# Reading the interface between a minibinder and a DUF3783 protein

The target is a DUF3783 domain-containing protein from Tepidibacter, and the sequence here may represent just one domain of it. Its binding site combines a short hydrophobic strand with neighbouring helices and loops.

Target sequence: MSFNRIDDKNNERPNDPHKILIYGYSEQDMIKFESLFKNIGESNFVFLNKSNLNQKVYDIIVSSDTSQNNNSNEDFPHIPFILLSGFSHKEIIDFFNFIKENNFPKPLVALLTKTNKSWFLKDLIKDVYQEHMVMKNKKNK

Starting minibinder: SLGLNMVFWFDDNGKVKATKPHLRDSKKQRELDKKYKDRIEAIENEDEEEKMMLMAISLLELFEADL

Folding the sequences together gives this model.
Amino acid sequence: MSFNRIDDKNNERPNDPHKILIYGYSEQDMIKFESLFKNIGESNFVFLNKSNLNQKVYDIIVSSDTSQNNNSNEDFPHIPFILLSGFSHKEIIDFFNFIKENNFPKPLVALLTKTNKSWFLKDLIKDVYQEHMVMKNKKNK
Amino acid sequence: SLGLNMVFWFDDNGKVKATKPHLRDSKKQRELDKKYKDRIEAIENEDEEEKMMLMAISLLELFEADL
Repeated sequence: MSFNRIDDKNNERPNDPHKILIYGYSEQDMIKFESLFKNIGESNFVFLNKSNLNQKVYDIIVSSDTSQNNNSNEDFPHIPFILLSGFSHKEIIDFFNFIKENNFPKPLVALLTKTNKSWFLKDLIKDVYQEHMVMKNKKNK
Repeated sequence: SLGLNMVFWFDDNGKVKATKPHLRDSKKQRELDKKYKDRIEAIENEDEEEKMMLMAISLLELFEADL
């Protein structure tokens, strides 16, 4: 038996590519993300905009493009959205602490799944937003 | 979505919350809940938020294994 490898599940990344999809932040926040990610050595992220809404989630993830054309004057959703692909359990927890510690506007966060990787980005963001609004409305009733 | 889009968010107090995955088959759902309750109770983690997050992630992984 090996005690040192039993805990590796929390540190083990899923088989999917490691990537952070970021949608709906201001230019100021995007610059802040870039600076902080550089400090911690995170290079696998992409800022998304309306031009990505008709792309499938997994097509975006497997792309090597870290596009910089997302500084347009396009409308932003009221709530920022982030998708995490290829993150271990510990990395997911550390990501939420990263958001807290750096005072970013609080996002809705989804994880890549077998089901949602084939969805169009617009459909995923809409579904996640609707789930959030349902949970908020339960609290207010 | 049948609870397969796990959504995390921050509540008004800054605490992380997650949607709970659920199955139509209530018997199978109770089996999954017990399996992960035993696993979560075995974790020596003082942070209740982290325990909740680990439970949610583990439930999502089980749902996907049934697909």

Every structure and every effect on binding described here is computed by a predictive model rather than measured. The binder has 67 residues, so any higher residue number below belongs to the target. Each variant is made from, and compared with, the best design so far, called the parent.

## The first strand and its surroundings

What does tyrosine in place of Trp9, on the binder's first strand, do?

The modelled interaction gets much stronger, and this variant becomes the parent. Tryptophan rests against the target's His132 and Met135, while the smaller tyrosine keeps only Met135. The binder's N-terminal loop gains backbone hydrogen bonds to Asp127 and contact with Trp119, so the benefit may be indirect.

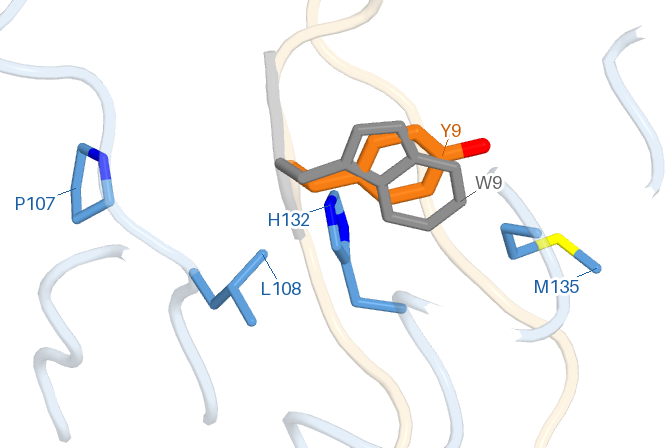
Tyrosine (orange) in place of Trp9 (gray), with the target's Pro107, Leu108, His132 and Met135 in blue. These views use one predicted model apiece and draw its polar contacts as dashes; some don't hold up in repeat predictions, and the text doesn't count them.

How does the binder fare with leucine in place of the strand's Phe8, plus arginine in place of His22 and serine in place of Asp25 in a loop?

It comes out behind in the prediction. Leu8 preserves the contacts with Phe96, Val109 and Leu111, Arg22 turns a glancing contact with Glu131 into a salt bridge, and position 25 still has no steady partner. The N-terminal backbone loses its bonds to Asp127, but no single edit can be blamed.

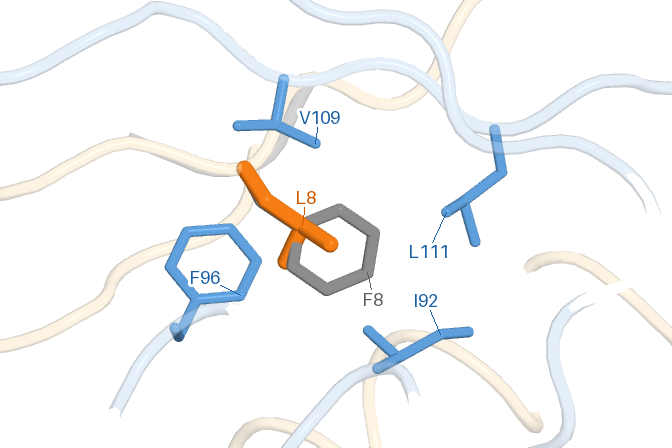
Leucine in place of Phe8, near the target's Ile92, Phe96, Val109 and Leu111.

What follows from valine in place of Ile57, on the second helix?

The modelled interaction weakens. Isoleucine reaches His89, Ile92 and Leu111, whereas valine, one carbon smaller, meets only His89. It probably leaves this hydrophobic patch underfilled.

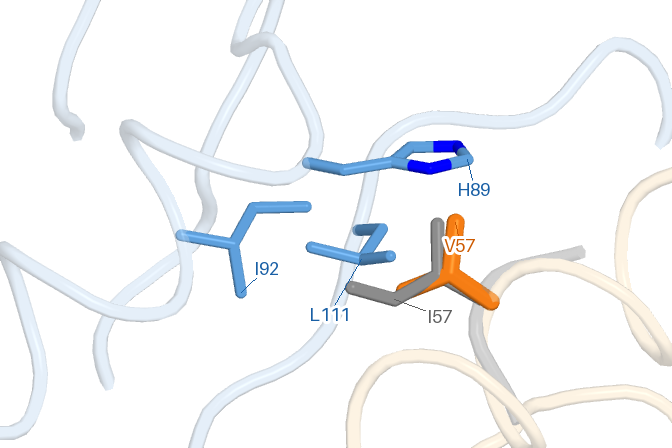
Valine in place of Ile57, with the target's His89, Ile92 and Leu111.

And leucine in place of Phe8 on its own?

This variant falls behind in the prediction. The backbone bond to Val109 and the contact with Phe96 survive, but Leu111 is lost, suggesting that the aromatic ring spans this surface better.

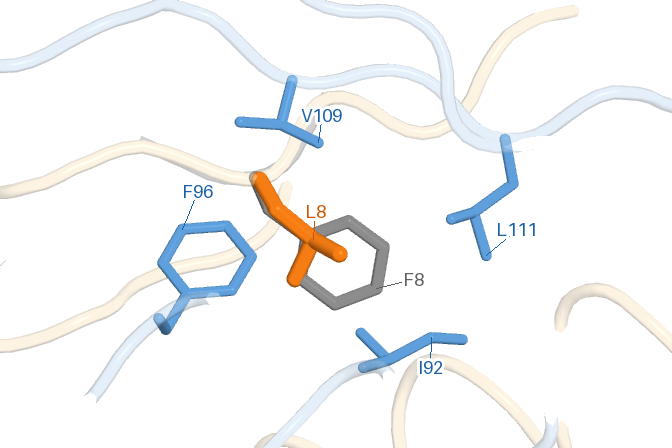
Leucine in place of Phe8, beside the target's Ile92, Phe96, Val109 and Leu111.

## The chain ends and the strands

What happens with leucine in place of Ala65, near the end of the second helix?

The predicted interaction is weaker. Alanine grazes Lys114, while leucine finds no lasting partner, so its extra hydrophobic surface appears to go unused. The N-terminal backbone also lets go of Asp127.

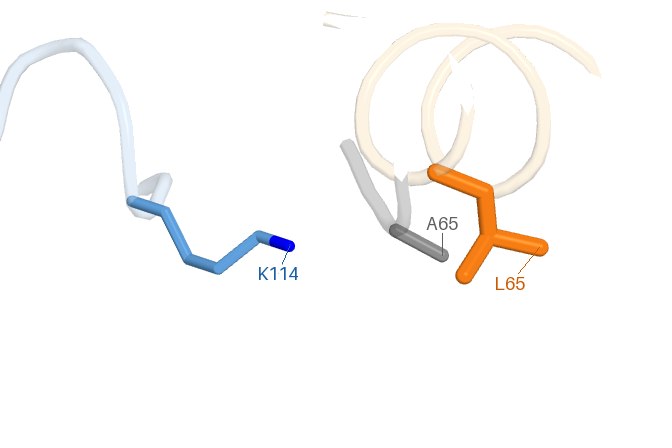
Leucine in place of Ala65, with the target's Lys114.

What is the effect of glutamine in place of Asn5, in the N-terminal loop?

The modelled interaction becomes far weaker. Asparagine hydrogen-bonds to Asn116 and Asp127 and lies against Trp119, but glutamine only brushes these residues and their neighbours. Both carry an amide, so the extra methylene probably pushes that group out of bonding position.

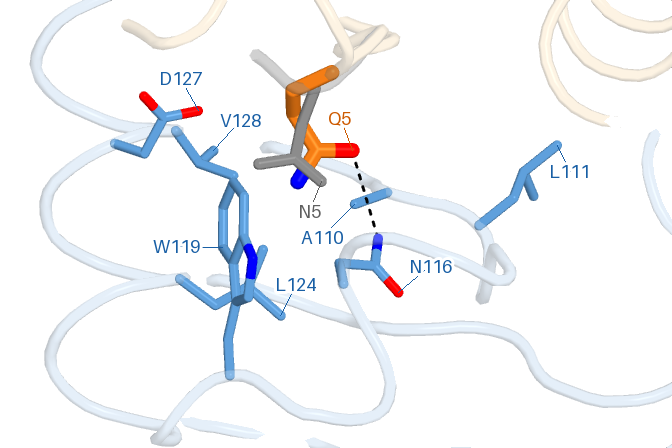
Glutamine in place of Asn5, among target residues including Asn116, Trp119 and Asp127.

What about isoleucine in place of Phe8, threonine in place of the second strand's Val16, and valine in place of Thr19 in the following loop?

Together they come out far behind in the prediction. Ile8 keeps Phe96 but loses Leu111 and the backbone bond to Val109. Thr16 still meets Phe96, and Val19 keeps Met135 but gives up Glu131. Disrupted strand pairing is a plausible cause, though the edits cannot be separated.

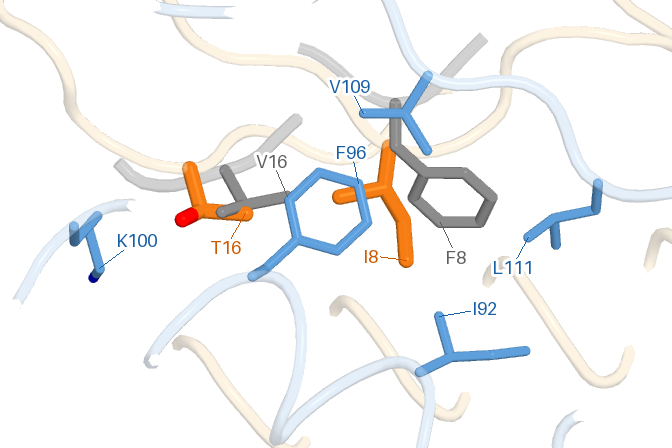
Isoleucine in place of Phe8 and threonine in place of Val16, with the target's Ile92, Phe96, Lys100, Val109 and Leu111.

## The second helix and the strand pairing

How does leucine in place of Glu49, on the second helix, change things?

The modelled interaction strengthens, and the edit is carried forward. A salt bridge to Lys100 gives way to a faint contact with Asn97, which does not itself explain the gain. Changes elsewhere may contribute: the backbone of the binder's Leu4 switches from Asp127 to Thr113 and Thr115, and Tyr9 picks up His132.

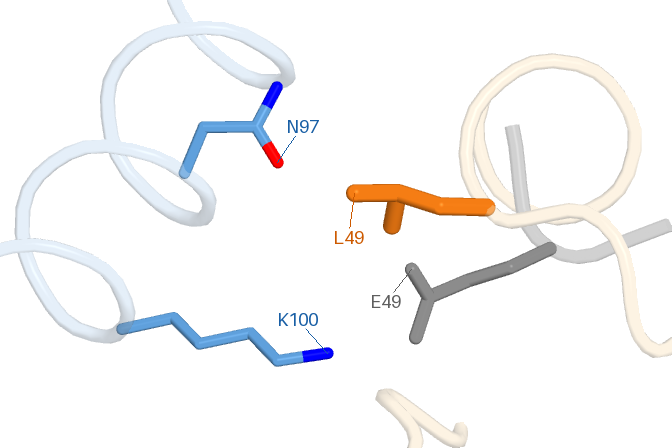
Leucine in place of Glu49, near the target's Asn97 and Lys100.

What comes of combining leucine in place of Phe8 with aspartate in place of Leu49 and glutamine in place of Glu61, both on the second helix?

The combination comes out ahead in the prediction and becomes the parent. Leu8 keeps Phe96 and Val109 but loses Leu111, and Asp49 has no steady contact. Gln61 hydrogen-bonds to His89, which glutamate only skims in the outgoing parent, and Tyr9 gains Leu108. Since Leu8 alone was unfavorable earlier, the other edits or the changed background may compensate.

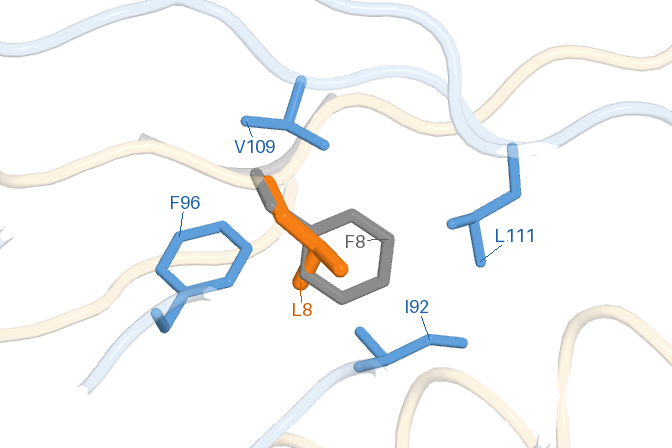
Leucine in place of Phe8, shown with the target's Ile92, Phe96, Val109 and Leu111.

## The aromatic positions and nearby loops

What does tyrosine in place of Phe10, on the first strand, do?

The prediction is about level, and the parent stays. Phenylalanine nestles among Phe96, Ile99, Lys100, Lys106 and Pro107. Tyrosine adds a hydrogen bond to the backbone of Phe96 but loses Ile99 and Pro107, apparently an even trade.

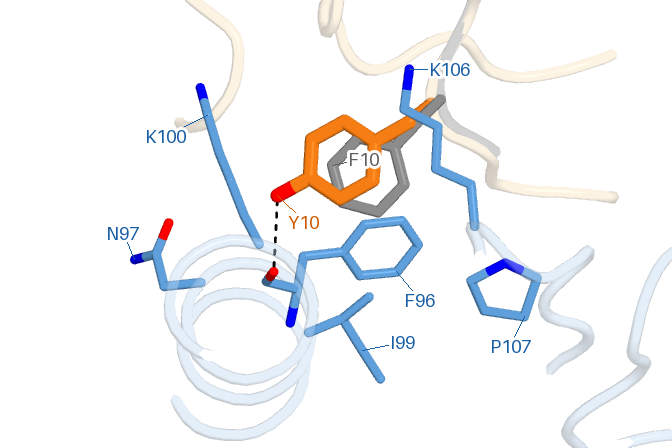
Tyrosine in place of Phe10, among the target's Phe96, Asn97, Ile99, Lys100, Lys106 and Pro107.

How does asparagine in place of the loop residue His22 fare?

A much weaker modelled interaction results. The histidine lies against Glu131, while the smaller asparagine makes no stable contact. The binder's Leu4 also loses its backbone bonds to Thr113 and Thr115, so His22 may help position the N-terminal loop.

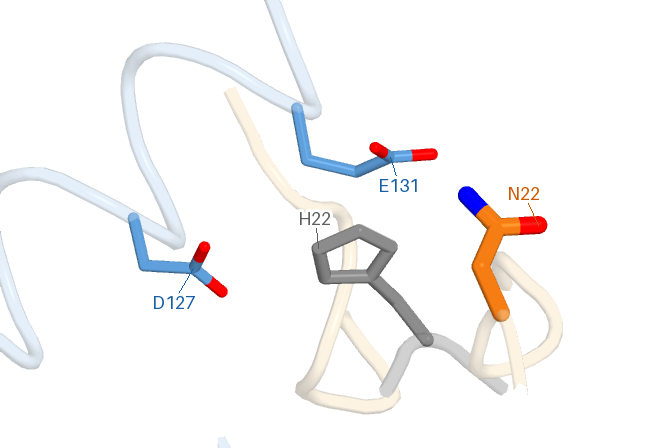
Asparagine in place of His22, with the target's Asp127 and Glu131.

What about asparagine in place of Leu4, in the N-terminal loop?

Predicted binding hardly changes, and the edit is not kept. Packing against Thr113 and the bond to Asn116 go, but the backbone bonds to Thr113 and Thr115 remain. This position seems to work mainly through its backbone.

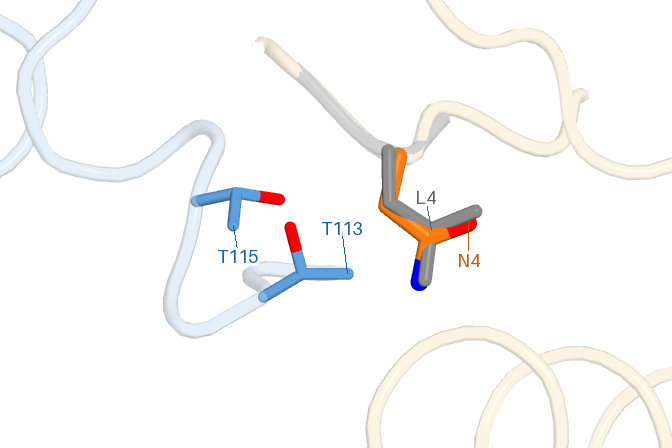
Asparagine in place of Leu4, beside the target's Thr113 and Thr115.

What happens with tryptophan in place of Phe10?

The modelled interaction holds about steady, leaving the parent in place. The larger ring keeps Phe96, Ile99, Lys106 and Pro107 while losing Lys100. This pocket appears to accept different aromatic rings.

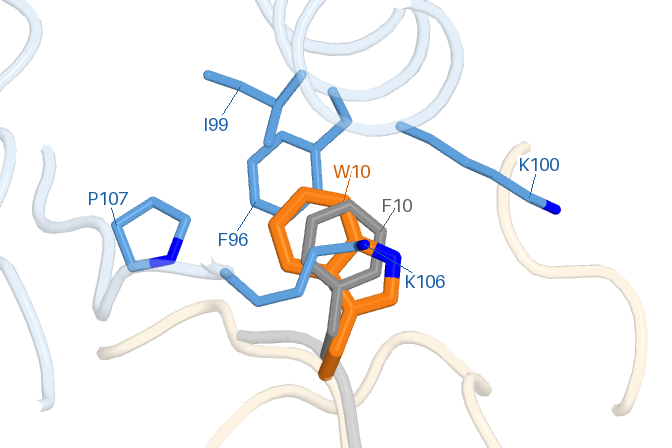
Tryptophan in place of Phe10, with the target's Phe96, Ile99, Lys100, Lys106 and Pro107.

What follows from phenylalanine in place of Tyr9, lysine in place of the loop's Arg24, and aspartate in place of Gln61?

The variant lands far behind in the prediction, with a placement too uncertain for its contacts to be read. In the parent, Tyr9 touches Leu108 and His132, Arg24 lies against Trp119 and forms a salt bridge with Asp127, and Gln61 bonds to His89. Disturbing any of these could matter.

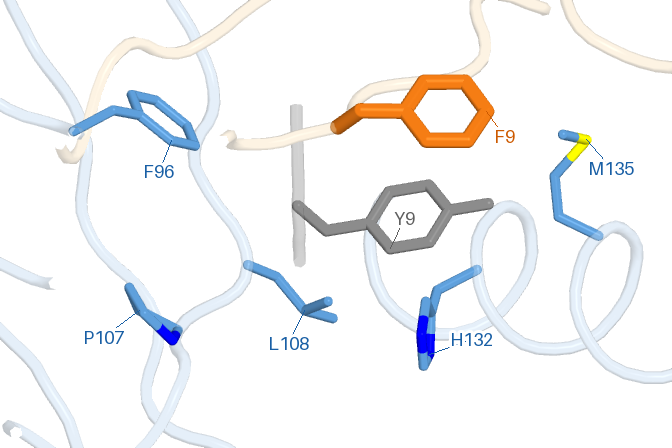
Phenylalanine in place of Tyr9, laid onto the parent's pose, with the target's Phe96, Pro107, Leu108, His132 and Met135.

## Around the charged rim

What is the effect of arginine in place of Glu64, late in the second helix?

The modelled interaction gets weaker. Glutamate sits against Thr113 and Lys114 and hydrogen-bonds to the Lys114 backbone, whereas arginine holds none of these contacts. Its side chain cannot accept that bond and may be repelled by the lysine.

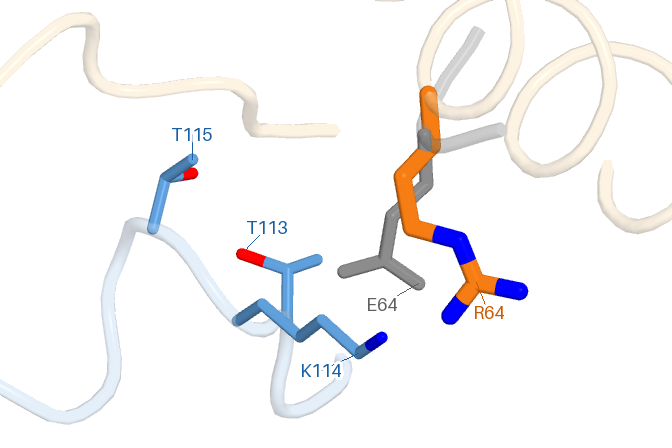
Arginine in place of Glu64, near the target's Thr113, Lys114 and Thr115.

And aspartate in place of Glu64?

It roughly ties in the prediction, so glutamate stays. Aspartate retains the contacts with Thr113 and Lys114, including the bond to the backbone. Taken with the arginine variant, this suggests that the carboxylate matters more than side-chain length.

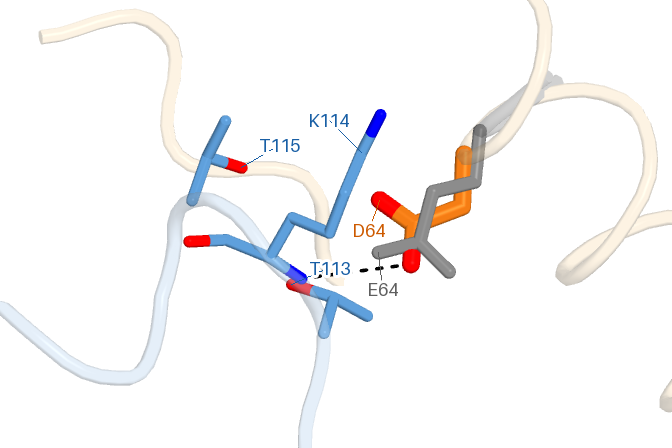
Aspartate in place of Glu64, with the target's Thr113, Lys114 and Thr115.

What does methionine in place of Asp12, in the loop between the strands, do?

The modelled interaction is essentially unchanged, and the parent is retained. Aspartate only grazes Lys106 and methionine has no consistent partner, so this position probably contributes little.

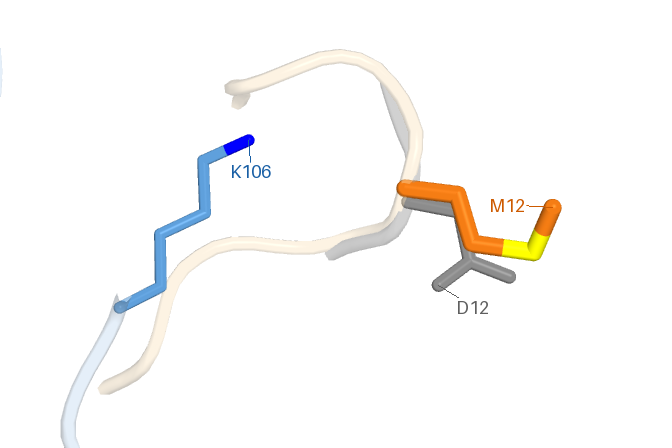
Methionine in place of Asp12, beside the target's Lys106.

How does the binder fare with arginine in place of Tyr9, phenylalanine in place of the loop's Lys20, and aspartate in place of Glu64?

It drops far behind in the prediction. Arg9 keeps Leu108 but loses His132, Phe20 lacks lysine's light contact with Glu131, and Asp64 maintains glutamate's contacts. Because Asp64 alone is neutral, suspicion falls on position 9, position 20 or both.

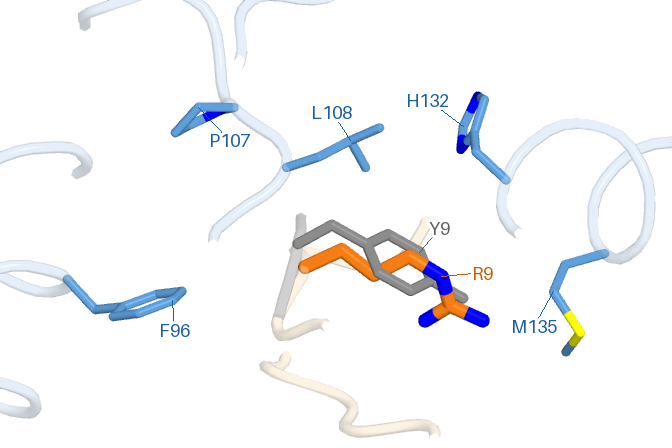
Arginine in place of Tyr9, with the target's Phe96, Pro107, Leu108, His132 and Met135.

## The whole interface

The best design carries leucine in place of Phe8, tyrosine in place of Trp9, aspartate in place of Glu49 and glutamine in place of Glu61. Its modelled interaction is much stronger than that of the starting binder.

Final sequence: SLGLNMVLYFDDNGKVKATKPHLRDSKKQRELDKKYKDRIEAIENEDEDEKMMLMAISLLQLFEADL

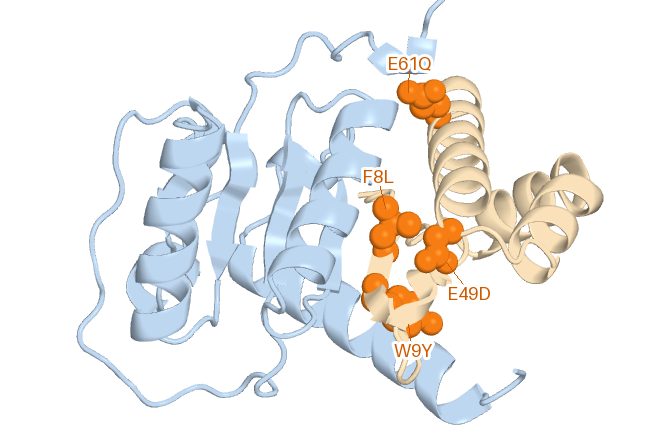
The final complex, with the target in pale blue, the binder in pale orange and side chains that differ from the start as orange spheres.

The predictions favor a binder strand that pairs with the target's Val109 and covers the surrounding hydrophobic surface. Position 8 suits phenylalanine or leucine against Phe96, with phenylalanine ahead when compared alone. Tyrosine is preferred to tryptophan at 9, and position 10 accepts any of the aromatic rings tried.

On the second helix, they favor isoleucine at 57 to reach Ile92 and an acidic residue at 64 beside Lys114. Glutamine at 61 bonds to His89, though its benefit is not isolated, and the salt bridge from position 49 appears dispensable. In the binder's loops, they favor the short amide of Asn5 between Asn116 and Asp127 and the ring of His22 against Glu131, while positions 4 and 12 tolerate the edits tried.

The predictions argue against lengthening Asn5, shrinking His22 or Ile57, reversing the charge at 64, adding hydrophobic bulk at 65, and combinations that break the backbone pairing with Val109.